# Side-chain requirements of a minibinder against a DUF3592 domain-containing protein

The target is a DUF3592 domain-containing protein from Chloracidobacterium thermophilum.

Target sequence: MAEVRSQGTLSRWRSWWQRLLGREDPEAARRRWLRQSGRIIEGEVLDIRPAGQGTLVRYRYEVASVEYESFDVVDTAGREYRYWPGQRVSIRYDRRRPSNSILD

Starting minibinder: MKIKAAKKLLSKLGVKDVKDYGNLPPIPIEDENGNEGILLVYVDKDGKRKYIELFDELLEEYADDIDETYEEYLQ

Predicted structure:
Amino acid sequence: MAEVRSQGTLSRWRSWWQRLLGREDPEAARRRWLRQSGRIIEGEVLDIRPAGQGTLVRYRYEVASVEYESFDVVDTAGREYRYWPGQRVSIRYDRRRPSNSILD
Amino acid sequence: MKIKAAKKLLSKLGVKDVKDYGNLPPIPIEDENGNEGILLVYVDKDGKRKYIELFDELLEEYADDIDETYEEYLQ
């Protein structure tokens, strides 16, 4: 008989999610702002790995002679192989905090 | 500022010399099997944006700290 997980952690997760849904999702807001207001620069994919139903892509870029490294989790819907190491990609970053970025 | 809980959680997880915490709450994620987890995002001293994934026993072990981080953010 499979062990049923206790309600503690999972109930907490649902509780956290419920309270978060009463406000705008901060990650969605971050991504939206970057898509609308971020500066565009060319970067390079470092590696890719599966992350739930999407793909986690690590990448690097250079802003004003400073190297940054970041990641983005993209919903590939079975398209996780559209990224590969060494690939040149467009990145949108926050001028005030250049580590804050997404894939364009 | 209101990132004390996030700082404490990351420190307990062995993350030192954090430059920035991204001003994000713990982010819900799922693994390939649909198990729920938490992604913690931070920026290290070298300016690299990184993450830690918490699943299973780690998620349960740090559940109170994760709650505190959420409460801090939601205020």
């Amino acid at each position: 008989m499979a062990e049923v997980r206790s309600q503690g952690t999972l109930s907490r997760w649902r509780s956290w999610w419920q309270r978060l849904l009463g406000r705008e999702d901060p990650e969605a807001a971050r991504r939206r702002w970057l898509r609308q207001s971020g500066r565009i620069i060319e970067g390079e994919v470092l590696d890719i790995r599966p992350a739930g139903q999407g793909t986690l892509v690590r990448y690097r870029y250079e802003v004003a002679s400073v190297e940054y490294e970041s990641f983005d989790v993209v919903d590939t819907a079975g398209r996780e192989y559209r990224y590969w190491p060494g690939q040149r990609v467009s990145i949108r970053y926050d001028r005030r905090r250049p580590s804050n970025s997404i894939l364009d | 500022m209101k990132i004390k809980a996030a700082k404490k959680l990351l420190s307990k997880l062995g993350v030192k010399d954090v430059k920035d915490y991204g001003n994000l709450p713990p982010i819900p994620i799922e693994d390939e099997n649909g198990n729920e987890g938490i992604l913690l995002v931070y920026v290290d001293k070298d300016g690299k944006r990184k993450y830690i994934e918490l699943f299973d026993e780690l998620l349960e072990e740090y559940a109170d700290d994760i709650d505190e981080t959420y409460e801090e953010y939601l205020q």

All structures and binding effects described here come from computation rather than experiment.

## The second helix and the sheet

The first design carries Y70L, in the binder's second helix, where the tyrosine packs against target W16. Predicted engagement of the target wanes relative to the reference, the best design so far, which here is the starting sequence. No reliable pose emerges. In this setting the smaller leucine may cover the tryptophan less well, and the mutation is set aside.

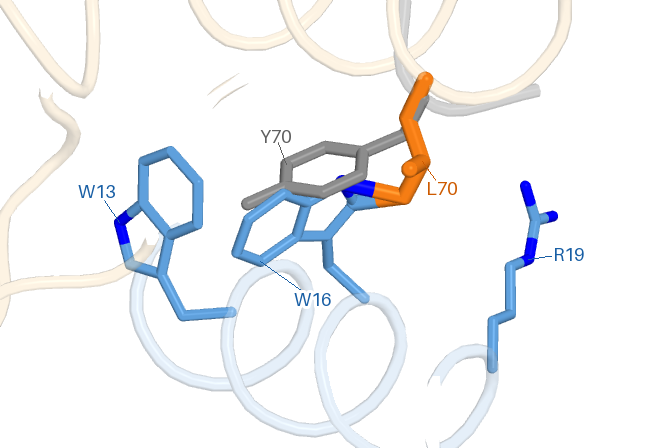
Y70L near target W13, W16 and R19, with the old side chain in gray, the new one in orange and target residues in blue. The close-ups each come from a single predicted structure, whose polar contacts are dashed; the text counts only contacts that most of the models share.

V41S alters the binder's second strand, where the valine rests on target F71. Predicted binding after V41S is worse than that of the reference. The complex cannot be modelled with confidence, but a small polar serine is plausibly a poor partner for a phenyl ring, and it also favors strands less than valine does.

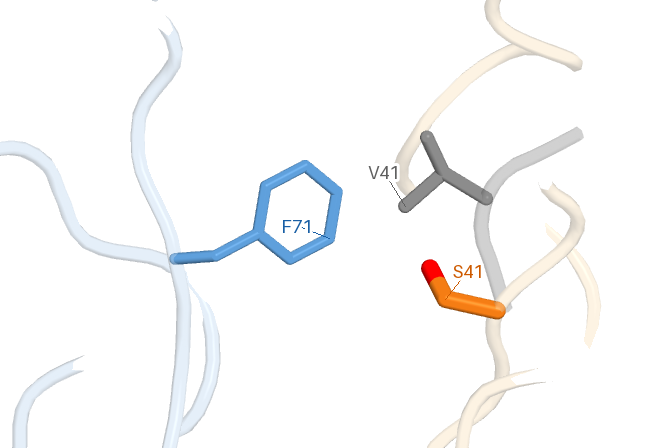
V41S beside target F71.

## The loop before the first strand

The next design combines Y21K, at a binder loop position with no steady target contact, with Y70L, which replaces the tyrosine on target W16. Together they greatly reduce predicted binding and leave the pose uncertain. The loss exceeds that of Y70L alone, so Y21K appears to add harm, perhaps because the aromatic ring supports the loop's shape.

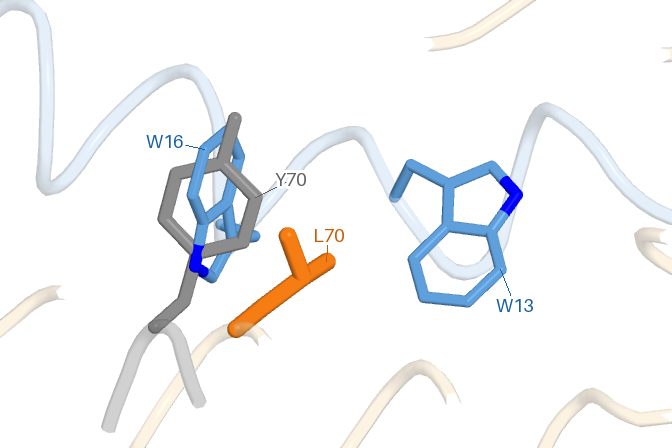
Y70L with target W13 and W16.

Y21K is then paired with K19E, a charge reversal in the same loop. Neither original residue touches the target consistently. The calculation suggests much poorer binding, with no dependable pose. Lost contacts do not explain this, and the two mutations cannot be separated, although both designs containing Y21K fare badly.

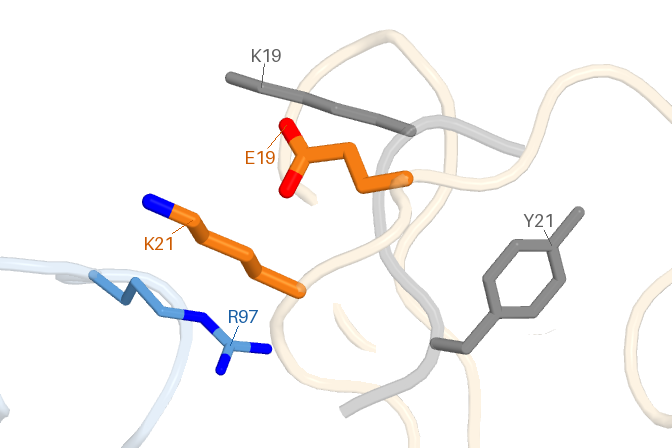
K19E and Y21K near target R97, with the variant overlaid on the earlier design's pose.

## The third strand and the target's sheet edge

R49I and Y73I are introduced together. Binder R49, in the third strand, pairs backbone to backbone with target E69, hydrogen-bonds to the backbone of target F71 and packs on target S70, F71 and S99, while lying near the like charge of target R30. Binder Y73, in the second helix, touches target P26.

The predicted result is a large loss relative to the reference, and the binder's placement becomes uncertain. Isoleucine has neither arginine's reach nor its hydrogen-bonding groups, though Y73I may share responsibility.

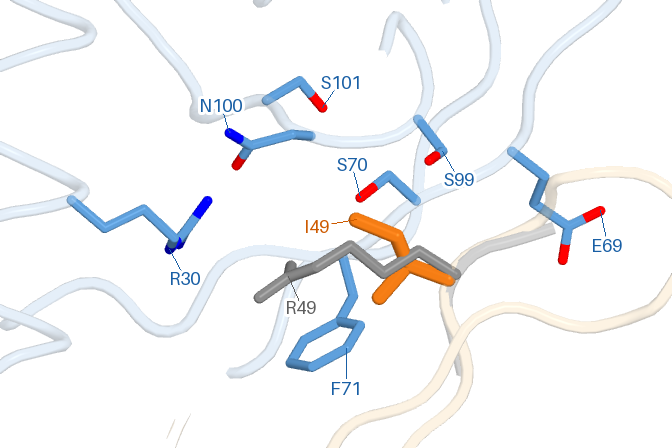
R49I among target R30, E69, S70, F71, S99, N100 and S101, with the variant overlaid on the earlier design's pose.

The neighboring binder residue, K50, only grazes target F71. Introducing K50H brings a decline in predicted binding. The model settles on no clear arrangement, and so marginal an original contact offers little explanation.

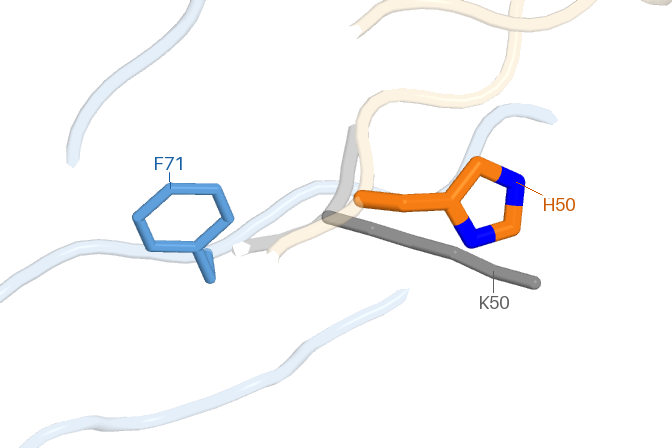
K50H close to target F71.

## The interface around target R97 and S99

N23W places a bulky ring in the binder's loop, where the asparagine has no persistent target contact. Modelled engagement of the target weakens, and no pose is well supported. The cause is unclear, though tryptophan may crowd the loop or disfavor a turn that asparagine accommodates.

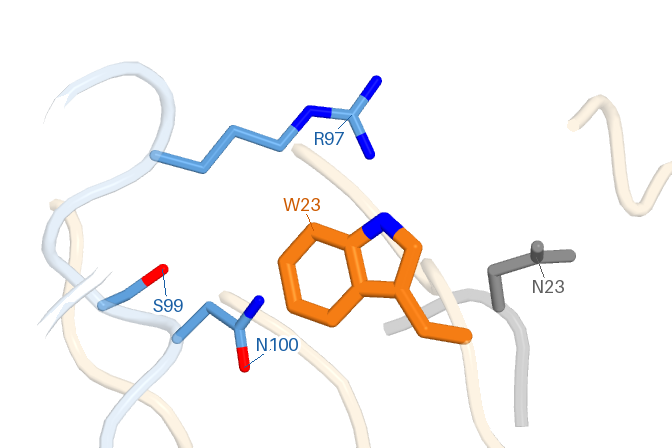
N23W near target R97, S99 and N100.

R49Q changes only the binder arginine that lies along target E69, S70, F71 and S99. Predicted binding is far worse than that of the reference, with no trustworthy pose. Glutamine removes the possible repulsion from target R30, so the arginine's long packing surface and hydrogen bonding seem to be worth more than that repulsion costs.

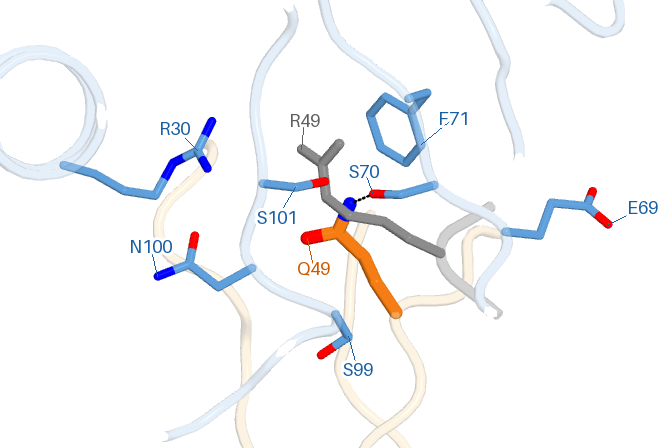
R49Q surrounded by target R30, E69, S70, F71, S99, N100 and S101.

D20W replaces the binder loop aspartate that forms a salt bridge with target R97. The mutation sharply reduces predicted binding, and the complex is no longer confidently placed. Tryptophan cannot supply the negative charge, which may be what holds this loop against the target, although its bulk could also interfere.

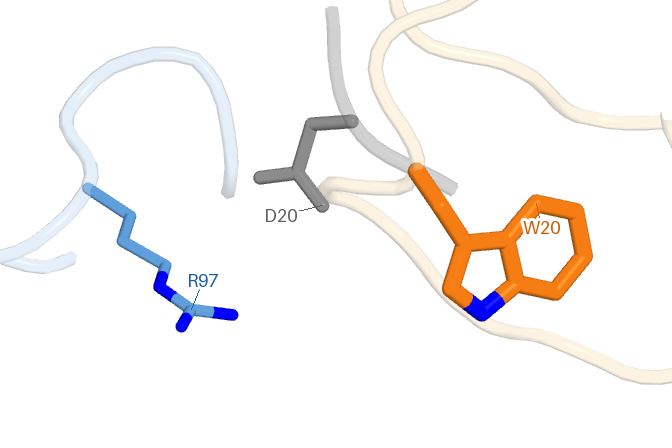
D20W next to target R97.

## The sheet and the tryptophan patch

R49M again replaces the binder arginine at the target's sheet edge, this time alongside I66M, at a second-helix position that packs on target W16. The calculation points to poorer binding.

Binder M49 retains the backbone pairing with target E69 and the packing on target S70 and F71, but loses the hydrogen bond to the F71 backbone and the contact with target S99. Binder M66 still meets target W16. The pose shifts: binder P25 gains target E27 and R30, while binder L39 leaves target F71 and binder L24 and Y73 leave target P26. The loss is milder than with the other replacements of R49, possibly because methionine mimics arginine's long stem, but the share of I66M is unknown. The starting sequence remains the reference.

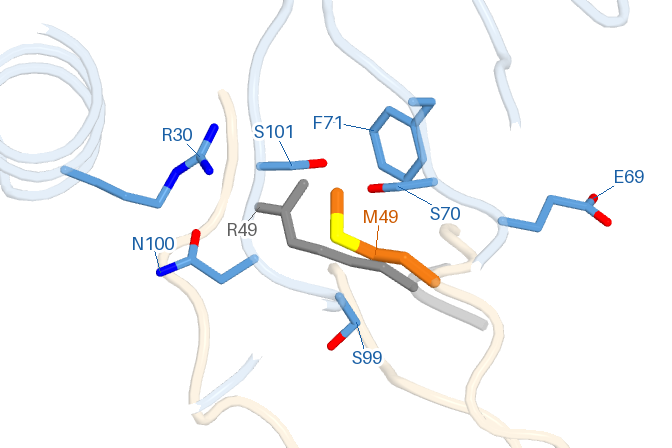
R49M with target R30, E69, S70, F71, S99, N100 and S101.

D56N removes a negative charge from the loop after the binder's third strand, where the aspartate makes no lasting target contact. The computed result is a gain over the reference, and this design takes its place.

The asparagine makes no steady contact either, but the pose shifts. Binder P25 now packs on target E27 and R30, and binder I27 reaches target F71, while binder L24 leaves target P26 and the salt bridge from binder D67 to target R12 breaks. The benefit therefore seems indirect, perhaps arising from altered charge balance or loop geometry.

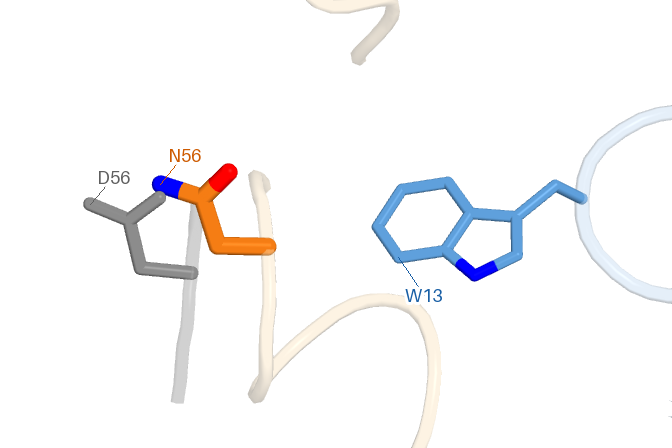
D56N in the vicinity of target W13.

On this D56N background, L39Y enlarges a second-strand residue that only brushes target L56, F71 and V73. A steep decline in predicted binding follows. The tyrosine does pack on target F71, and new contacts appear elsewhere, including a salt bridge from binder E36 to target R14. However, binder P25 loses target E27 and R30, and binder I27 loses target E27. The larger ring may pry this region away from the target's helix, so that a closer local contact costs the wider fit.

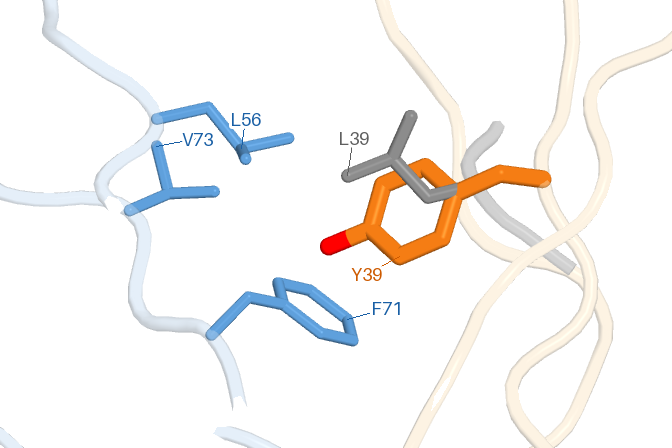
L39Y facing target L56, F71 and V73.

I27V shortens the binder's first-strand residue that touches both target E27 and F71. Predicted engagement of the target falls markedly, and the pose is unresolved. Although only a methylene group is removed, the isoleucine may need its full length to span the target's helix and sheet.

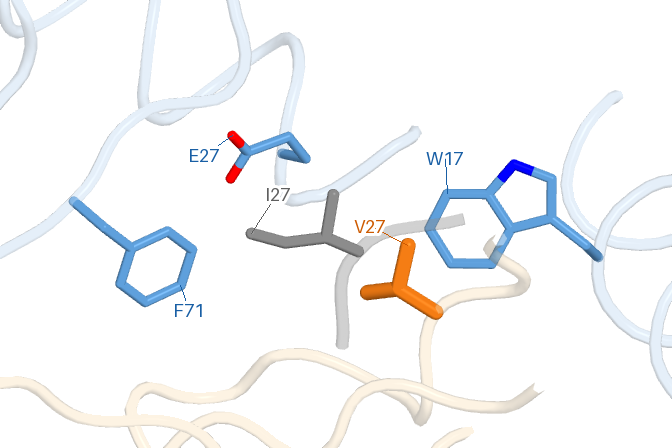
I27V with target W17, E27 and F71.

The next design joins Y21R and E36Q. In the present reference, binder Y21 packs on target R97, and binder E36, in the second strand, lightly contacts target W13 and W17. Binding is predicted to be far worse, and no convincing pose is found. A positive residue beside target R97 could be repelled, which would also fit the Y21K designs, but neither mutation is tested alone.

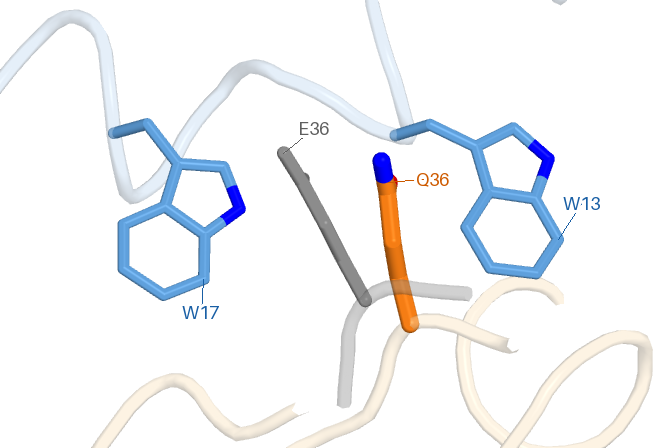
E36Q near target W13 and W17, with the variant overlaid on the earlier design's pose.

## The first strand and the second helix

D31Y is combined with Y70L, still on the D56N background. Binder D31, in the first strand, scarcely touches target G52, and binder Y70 lies against target W16. The pair greatly improves predicted binding and becomes the reference.

Binder Y31 packs on target G52 and makes a backbone hydrogen bond to target Q53, while binder L70 contacts target W16 and R19. Binder P26 and P28 also close onto target W16, and binder N23 meets target R97. Some contacts disappear, including the backbone bond from binder E30 to target G52 and the packing of binder Y73 on target P26.

A flat ring suits the exposed backbone of a glycine, and the smaller leucine may let other residues gather around the tryptophan. Yet Y70L was unfavorable in the starting sequence and D31Y is never tested alone, so the gain belongs to the combination in this background.

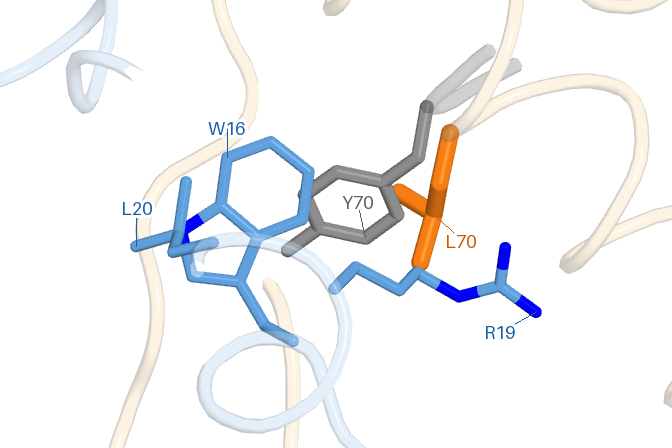
Y70L against target W16, R19 and L20.

## The second strand and the loop facing target R97

N35E adds a negative charge to the binder's second strand, where the asparagine has no regular target partner. The calculation suggests poorer binding than the reference. The glutamate finds no partner either. Binder I38 gains target W13, but binder N23 loses target R97, P26 loses target W16, and E36 loses its hydrogen bond to target S15. The effect appears indirect, possibly reflecting repulsion among the binder's nearby acidic residues.

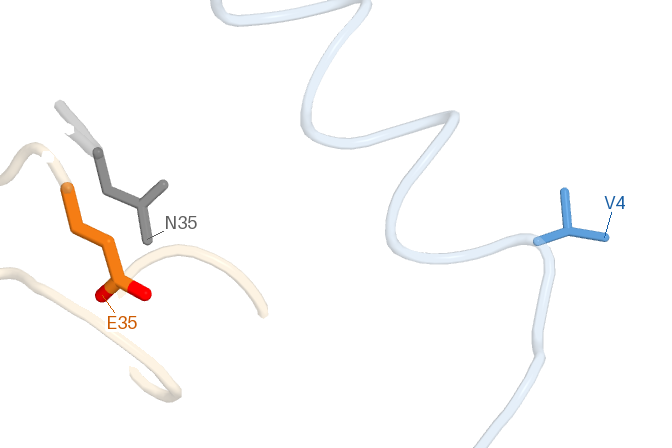
N35E with target V4.

D20N exchanges the binder aspartate that pairs with target R97 for a neutral amide of similar size. The predicted result is a large loss relative to the reference. The asparagine has no steady target contact and the pose shifts, parting binder N23 from target R97 and binder P25 from target E27 and R30. New contacts, such as that of binder L24 with target R30, evidently do not compensate. Taken with D20W, this implicates the negative charge itself.

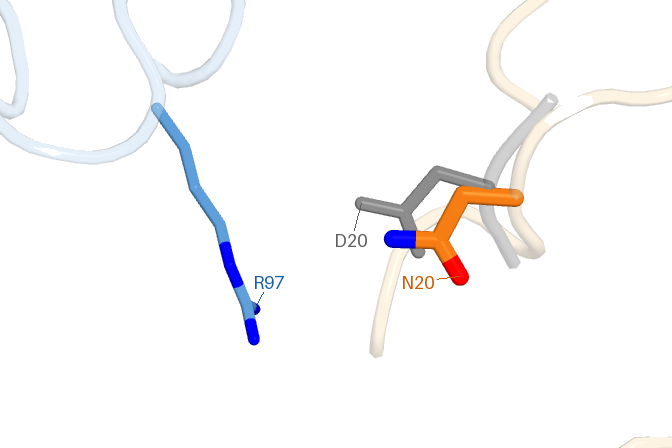
D20N beside target R97.

## Requirements of the interface

The best design overall carries D31Y, D56N and Y70L. It has a confidently modelled interface and is predicted to bind far better than the starting sequence.

Final minibinder: MKIKAAKKLLSKLGVKDVKDYGNLPPIPIEYENGNEGILLVYVDKDGKRKYIELFNELLEEYADDIDETLEEYLQ

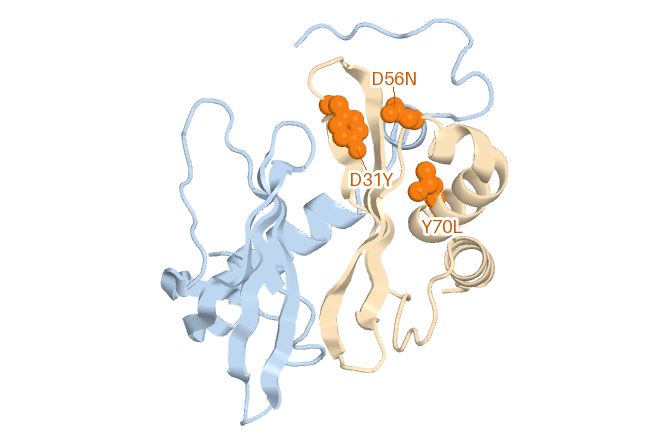
The final complex, with the target in pale blue, the binder in pale orange and the side chains that differ from the start as orange spheres.

The predictions favor a negative charge at binder position 20, opposite target R97, and arginine at binder position 49, whose backbone pairs with target E69 while the residue also packs and hydrogen-bonds along the sheet edge. Target F71 appears to need closely fitted hydrophobic partners, with isoleucine at binder position 27 and valine at 41, and leucine rather than tyrosine nearby at 39.

In the final model, binder P26, P28, I38, L70 and L74 surround target W16, and binder D67 and E71 form salt bridges with target R19. Leucine at binder position 70 is favored only in the company of tyrosine at 31, against target G52, and neutral asparagine at 56.

The predictions argue against neutralizing binder D20, replacing R49, trimming I27, making position 41 polar or adding bulk at 23 or 39. They also disfavor K50H, N35E and, less certainly, a positive charge at binder position 21. Because positions with little or no target contact can change the outcome, each mutation is best judged by its effect on the whole modelled interface.